Mutating a nanobody against a secreted Streptomyces protein

Target, a secreted protein from Streptomyces: MRVELIQRAANVLFEVPDDVHEEIITLITAVAEDPMAQVPGVAAAFGDWCWLVYTTRGDVIEVLDAGCAR

Starting nanobody binder, numbered sequentially along the chain: EVQLVESGGGVVQPGRSLRLSCAASGFTLSRYAMSWVRQAPGKGLEWIGDIDTDGTTDYNPSLKSLVTISRDDSTNTLYLQMNSLRAEDTAIYYCAKSYRGKGLIFDLWGKGTLVTVSS

Structure prediction before any mutation:
Amino acid sequence: MRVELIQRAANVLFEVPDDVHEEIITLITAVAEDPMAQVPGVAAAFGDWCWLVYTTRGDVIEVLDAGCAR
Amino acid sequence: EVQLVESGGGVVQPGRSLRLSCAASGFTLSRYAMSWVRQAPGKGLEWIGDIDTDGTTDYNPSLKSLVTISRDDSTNTLYLQMNSLRAEDTAIYYCAKSYRGKGLIFDLWGKGTLVTVSS
């Protein structure tokens, strides 16, 4: 699976502290490696304190939004 | 058709309680972990808690004293009880079908129900 970020999600990753960036990347990787997470429609993933909203489009995971509670 | 429909939102005064419902169709709720999540205006997603297939609940520690998740298998309905509501609890509340992979994955969402806590 390849990963693409729309502008909003890319902006979040550019602006967050390094530890938040790491958890968001870990979540993206987890979705890319889990076929059960790759469903039609809009889905979300939650880690320890960060989250992402994404959709699956063919062999591409499109990250629509991401954030962190801390 | 497989879907989740939230209801029970509305305008409530601070300090009051509210119970939200989530009706599932096209699948049996108790076969999946189910979660509640909310999004306040201008803020990100906040996980509230979940109920696992065996009925075990887990909650966001910051909300644990204020919320209770339950499930009625005979009506295929998930509930969120919220107490002592505050203005910061104003949000769209969603229920979601979930499973735990590396992280908690929500693979089906409802459209949400709006709760506005205002005088």

All structures here were modelled, so every effect on binding is a prediction rather than a measurement.

1. The first step mutated the binder's tyrosine 99 to valine, in the CDR3 loop. The tyrosine had hydrogen-bonded to target Asp34 and to the backbone of Met36 and Ala37, while also resting against those two residues. The variant was predicted to bind more weakly than its parent, the starting design, and was dropped. It could not be placed reliably on the target. Valine is short and has no hydroxyl, so it probably could not replace those bonds.

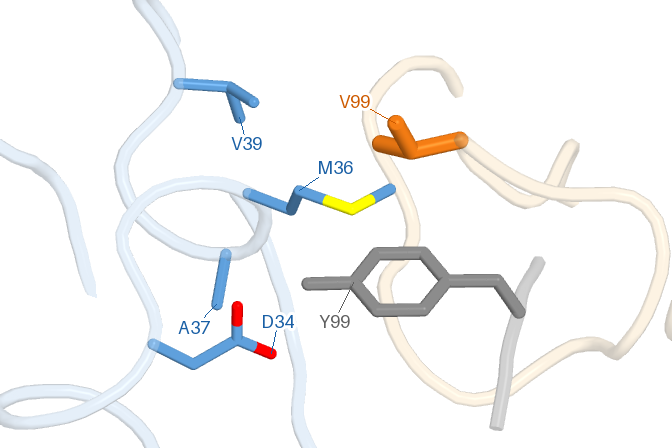
Tyrosine 99 to valine, overlaid on the parent's pose, with the old side chain gray, the new one orange, and target Asp34, Met36, Ala37 and Val39 blue. Dashes in these pictures mark polar contacts in a single prediction; the text counts only contacts that most of the models share.

2. Two CDR3 mutations came together: leucine 104 to tyrosine and isoleucine 105 to phenylalanine. Leu104 had shared a backbone hydrogen bond with target Phe46, and Ile105 had touched target Ala37 and Ala45. Computed binding went down, and neither was kept. No dependable binding arrangement emerged. A ring at 105 may have crowded the two alanines, but the mutations' effects could not be separated.

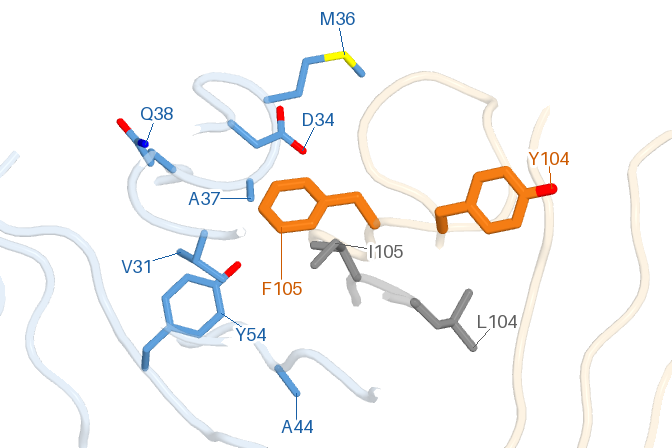
Leucine 104 to tyrosine and isoleucine 105 to phenylalanine, overlaid on the parent's pose near target Val31, Ala37, Ala44 and Tyr54.

3. This step changed tyrosine 99 to arginine, replacing the binder's contact with target Asp34, Met36 and Ala37. The mutation was predicted to be deleterious and was set aside. The modelled complex was uncertain. Arginine can pair with aspartate, but an opposite charge apparently did not make up for the shape and hydrogen bonding of tyrosine.

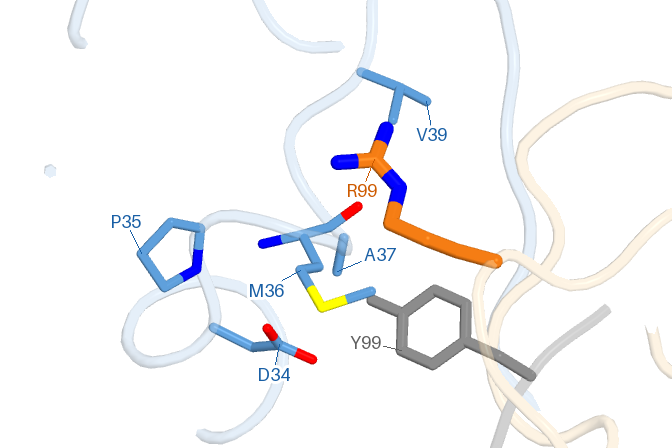
Tyrosine 99 to arginine, overlaid on the parent's pose beside target Asp34, Met36 and Ala37.

4. Next came leucine 104 to methionine, where the binder's main chain had bonded to that of target Phe46. This was predicted to diminish binding, so leucine stayed. The variant had no trustworthy placement, and since methionine offers the same backbone groups, the contacts did not explain the loss.

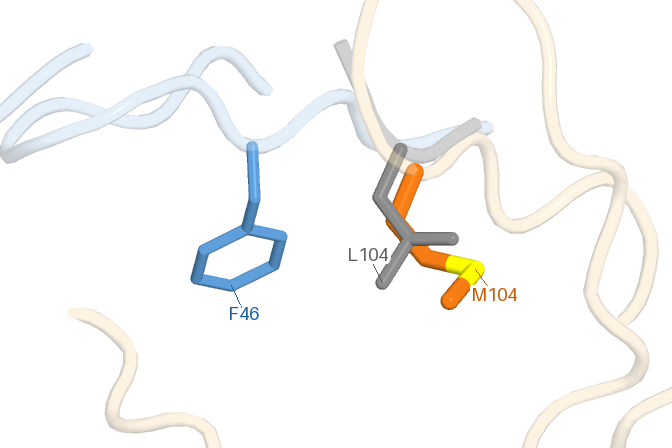
Leucine 104 to methionine, beside target Phe46.

5. The mutation here was phenylalanine 106 to valine, in CDR3. The phenylalanine had made a backbone hydrogen bond with Ala44, on a target strand, and lain against Ala44 and Phe46. The variant was predicted to bind far more tightly and became the parent. Val106 kept all these contacts, and binder Leu104 now leaned on target Phe46, although binder Tyr99 lost its bond to the target's Met36 backbone. Valine favors extended backbones, which may have suited pairing with the strand, and its smaller size may have let the loop settle around Phe46.

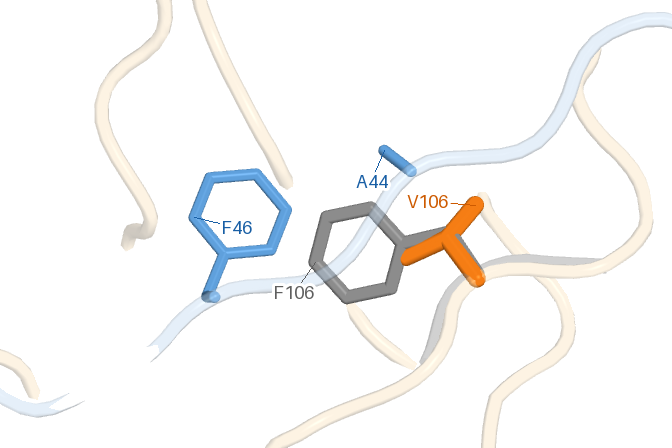
Phenylalanine 106 to valine, with target Ala44 and Phe46.

6. The new parent received tyrosine 99 to phenylalanine. Its tyrosine had hydrogen-bonded to target Asp34 and the Ala37 backbone, and touched Met36 and Ala37. Computed binding went down sharply, and the mutation was discarded. No reliable complex was obtained. These side chains differ only by a hydroxyl, so the result suggested that its hydrogen bonding mattered greatly.

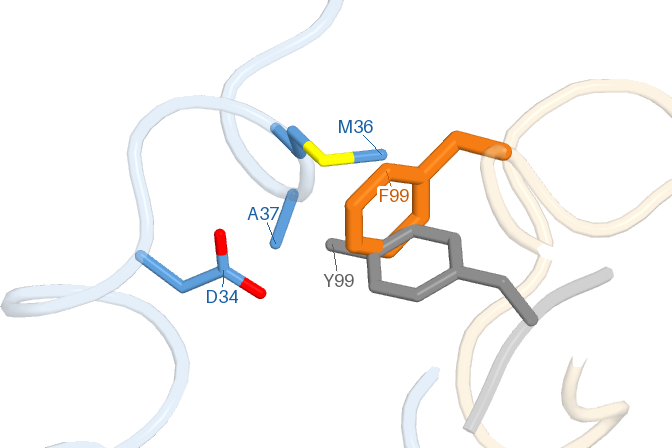
Tyrosine 99 to phenylalanine, overlaid on the parent's pose with target Asp34, Met36 and Ala37.

7. Mutating tyrosine 99 to aspartate altered the same contact with target Asp34, Met36 and Ala37. The variant was predicted to bind much more weakly, and the parent stood. Its position on the target was unresolved. Aspartate lacks the ring's reach, and its negative charge would probably be unwelcome near target Asp34.

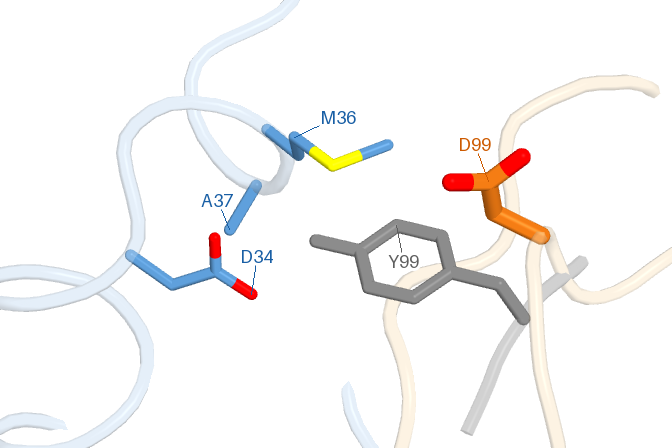
Tyrosine 99 to aspartate, with target Asp34, Met36 and Ala37.

8. This step combined tyrosine 99 to tryptophan with valine 106 to tryptophan. The tyrosine had engaged target Asp34, Met36 and Ala37, and the valine target Ala44 and Phe46. The pair was predicted to be strongly deleterious and was not retained. The new contacts could not be read with confidence. Either bulky ring, or both, might have fitted poorly.

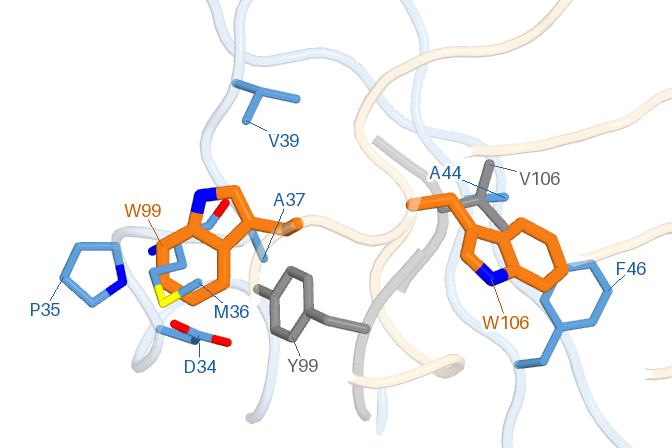
Tyrosine 99 to tryptophan and valine 106 to tryptophan, overlaid on the parent's pose near target Asp34, Met36, Ala37, Ala44 and Phe46.

9. Leucine 104 to valine was paired with isoleucine 105 to threonine. Leu104 had both touched target Phe46 and bonded to its backbone, while Ile105 had sat against target Ala37 and Ala45. The modelled interface deteriorated greatly, and both mutations were dropped. Val104 held only the backbone bond, Thr105 reached only Ala37, and binder Tyr99 lost its bond to the Ala37 backbone. Reduced nonpolar packing was a likely cause, though neither mutation could be singled out.

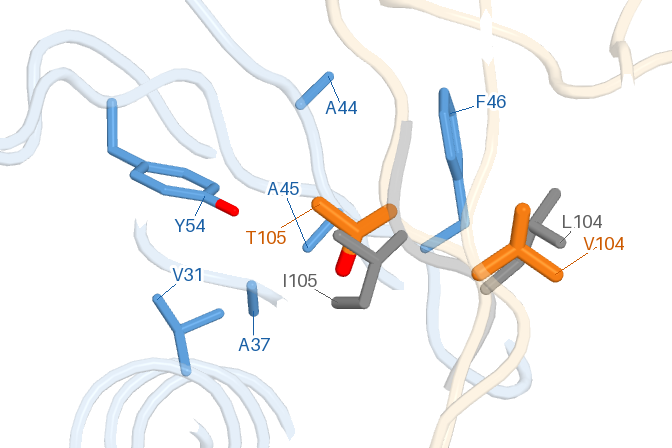
Leucine 104 to valine and isoleucine 105 to threonine, with target Ala37, Ala45 and Phe46.

10. Valine 106 to tryptophan was then made alone, at the binder's contact with target Ala44 and Phe46. It was predicted to diminish binding severely, so valine remained. No convincing bound arrangement was found. Together with step 5, this suggested that a large aromatic side chain fitted here less well than a compact one.

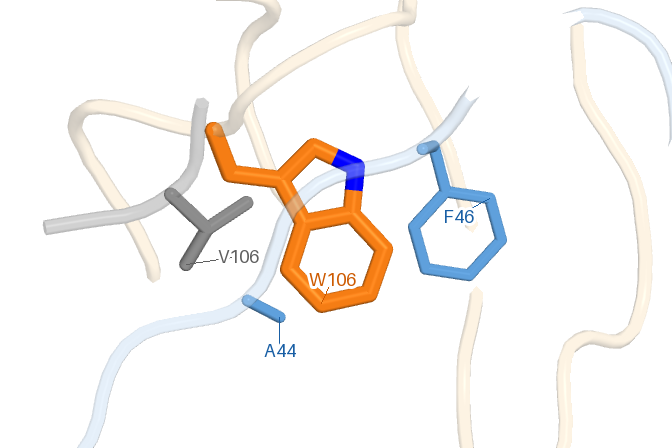
Valine 106 to tryptophan, with target Ala44 and Phe46.

11. In the binder's CDR1, alanine 33 to leucine replaced a residue that had no consistent contact with the target. Computed binding went up, and Leu33 joined Val106 in the parent. The leucine made no lasting target contact either, so direct contacts did not explain the gain. An indirect effect on the binder's loops was possible.

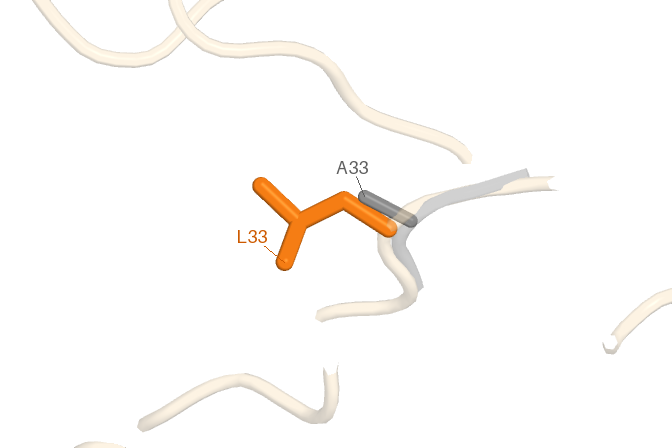
Alanine 33 to leucine, with no target residue near enough to be drawn.

12. Valine 106 to lysine came with aspartate 107 to asparagine, also in CDR3. Val106 had lain against target Ala44 and Phe46, and Asp107 against target Val39. The variant was predicted to bind far more weakly and was abandoned. It found no well-defined place on the target. A charged lysine on a nonpolar surface could have been costly, but the asparagine's share was unknown.

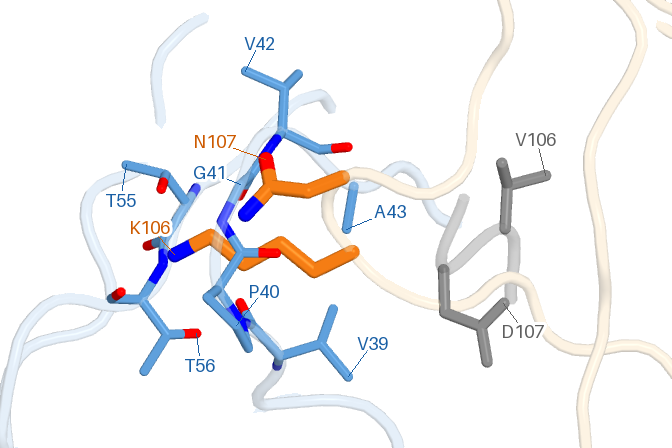
Valine 106 to lysine and aspartate 107 to asparagine, overlaid on the parent's pose near target Val39, Val42, Ala43 and Thr55.

13. The next mutation was valine 106 to glutamine, where the binder had paired with the backbone of target Ala44 and touched Phe46. It was predicted to be highly deleterious, leaving the parent unchanged. The binding geometry was uncertain. Glutamine is uncharged, but it is longer and more polar than valine, and probably matched this nonpolar patch poorly.

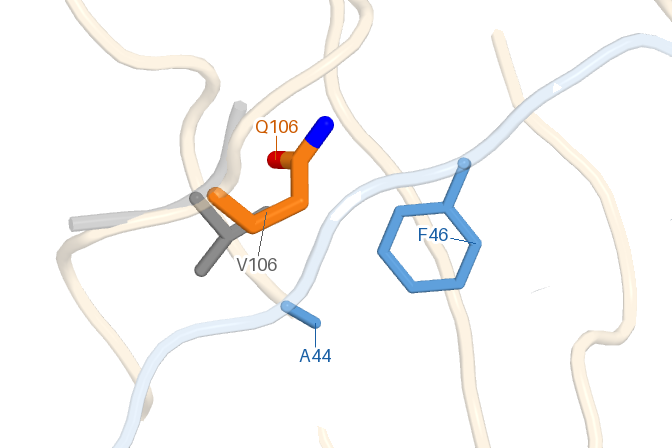
Valine 106 to glutamine, with target Ala44 and Phe46.

14. This step returned leucine 33 to alanine and changed valine 106 to alanine. Leu33 had no regular partner on the target, whereas Val106 had contacted target Ala44 and Phe46. Computed binding went down steeply, and the parent kept both residues. The complex could not be modelled reliably. Undoing step 11 presumably explained part of the loss, and alanine at 106 may have been too small to pack well.

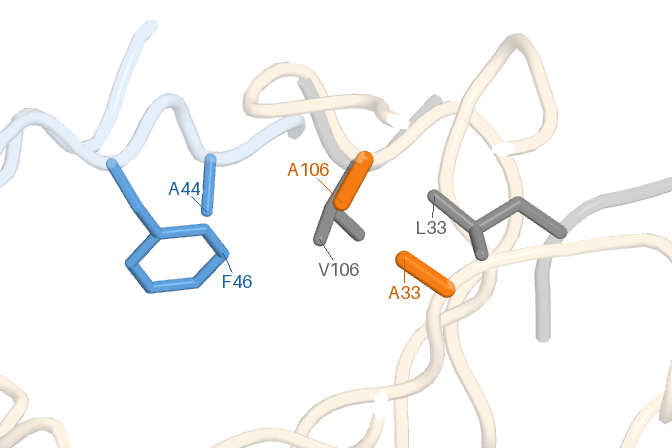
Leucine 33 to alanine and valine 106 to alanine, with target Ala44 and Phe46.

15. Isoleucine 105 to valine removed one carbon from a side chain that had touched target Ala37 and Ala45. The modelled interface deteriorated markedly, and isoleucine was retained. Val105 still met Ala37 but no longer Ala45, and binder Val106 lost contact with target Phe46. Threonine had also missed Ala45 in step 9, suggesting that isoleucine's full length was needed to bridge the target's helix and strand.

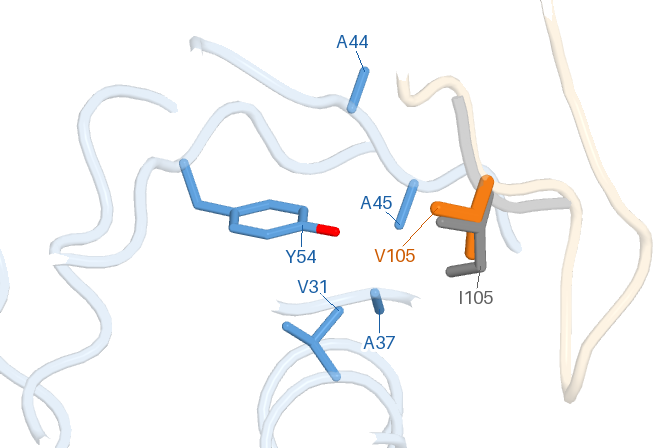
Isoleucine 105 to valine, with target Val31, Ala37, Ala44, Ala45 and Tyr54.

16. Leucine 104 to aspartate changed a residue that had rested on target Phe46 and bonded to its backbone. The variant was predicted to bind much more weakly and was not carried forward. No credible placement emerged. A short, charged side chain was probably a poor neighbor for the target's aromatic ring.

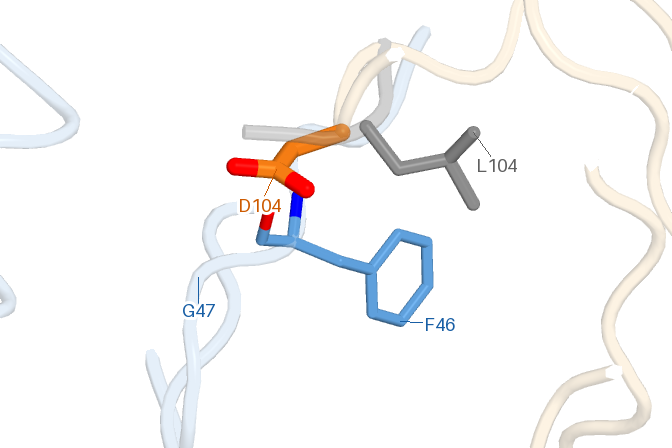
Leucine 104 to aspartate, with target Phe46 and Gly47.

17. Tyrosine 99 to phenylalanine was made again, now in the parent carrying Leu33. Here the tyrosine had touched target Asp34, Met36 and Ala37 and hydrogen-bonded to Asp34 and the Ala37 backbone. The mutation was predicted to diminish binding greatly and was rejected. This time the contacts were readable: Phe99 lay against target Met36, Ala37 and Val39 but made neither hydrogen bond. Ring packing alone was apparently not enough.

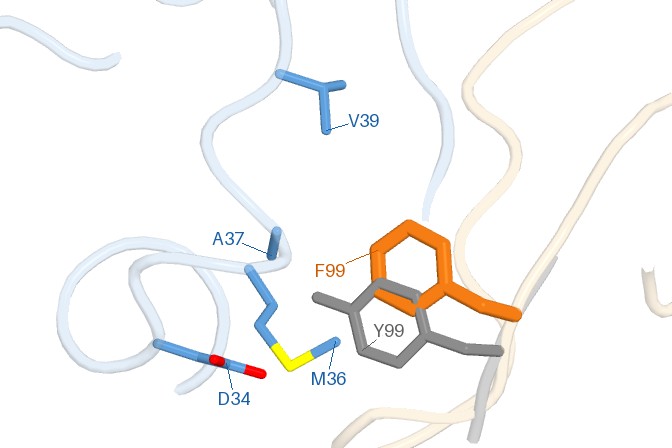
Tyrosine 99 to phenylalanine, with target Asp34, Met36, Ala37 and Val39.

18. Tyrosine 99 to phenylalanine was next combined with leucine 104 to glutamate. The tyrosine had engaged target Asp34, Met36 and Ala37, and the leucine target Phe46. Computed binding went down by a wide margin, and neither mutation was adopted. The binder's placement was unclear. Losing the hydroxyl had already been very costly alone, so the glutamate's own effect could not be judged.

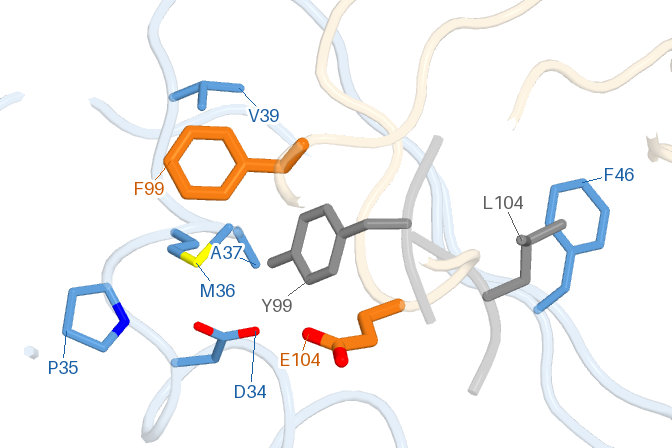
Tyrosine 99 to phenylalanine and leucine 104 to glutamate, overlaid on the parent's pose near target Asp34, Met36, Ala37 and Phe46.

19. Glycine 103 to valine was paired with leucine 104 to tyrosine, both in CDR3. Gly103 had only grazed target Phe46, while Leu104 had rested on it and bonded to its backbone. The pair was predicted to boost binding and was kept. Val103 reached Leu27 and Ala30 on a target helix, Tyr104 preserved both interactions with Phe46, and binder Lys102 gained a salt bridge to target Glu33. Wider contact with the helix plausibly helped, although neither mutation was tested alone.

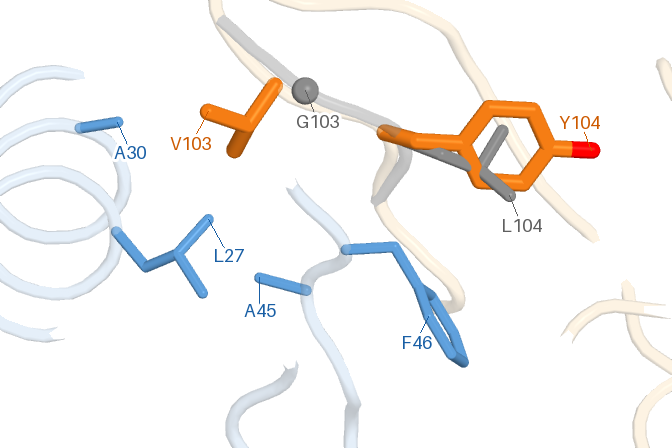
Glycine 103 to valine and leucine 104 to tyrosine, with target Leu27, Ala30, Ala45 and Phe46.

The design from step 19 was the best overall and was predicted to bind far more tightly than the start, with a confidently modelled interface. It carried alanine 33 to leucine, glycine 103 to valine, leucine 104 to tyrosine and phenylalanine 106 to valine.

Final nanobody: EVQLVESGGGVVQPGRSLRLSCAASGFTLSRYLMSWVRQAPGKGLEWIGDIDTDGTTDYNPSLKSLVTISRDDSTNTLYLQMNSLRAEDTAIYYCAKSYRGKVYIVDLWGKGTLVTVSS

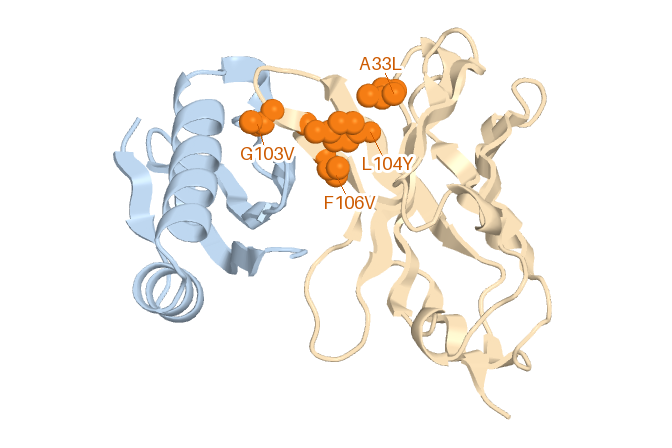
The whole final complex, with the target pale blue, the binder pale orange, and side chains that differ from the start as orange spheres.

The predictions favored a binder whose CDR3 paired with a target strand, through backbone hydrogen bonds from positions 104 and 106 to target Phe46 and Ala44. Nonpolar framework residues surrounded this pairing. Binder Val37, Leu45 and Trp47 gathered on target Phe46, with Leu45 also reaching target Trp51 and Val53, while binder Trp109 met target Val42 and Ala44. These framework positions were never varied.

Within CDR3, the predictions favored tyrosine at 99, with its hydroxyl available to target Asp34, isoleucine at 105 to span target Ala37 and Ala45, and a compact, branched valine at 106. Position 104 did well as leucine, and better as tyrosine when accompanied by valine at 103 against the target helix. Leucine at binder position 33 was also favored, for reasons the contacts left open. The predictions argued against replacing Tyr99, shortening Ile105, placing aspartate or methionine at 104, and putting a bulky aromatic or long polar side chain at 106.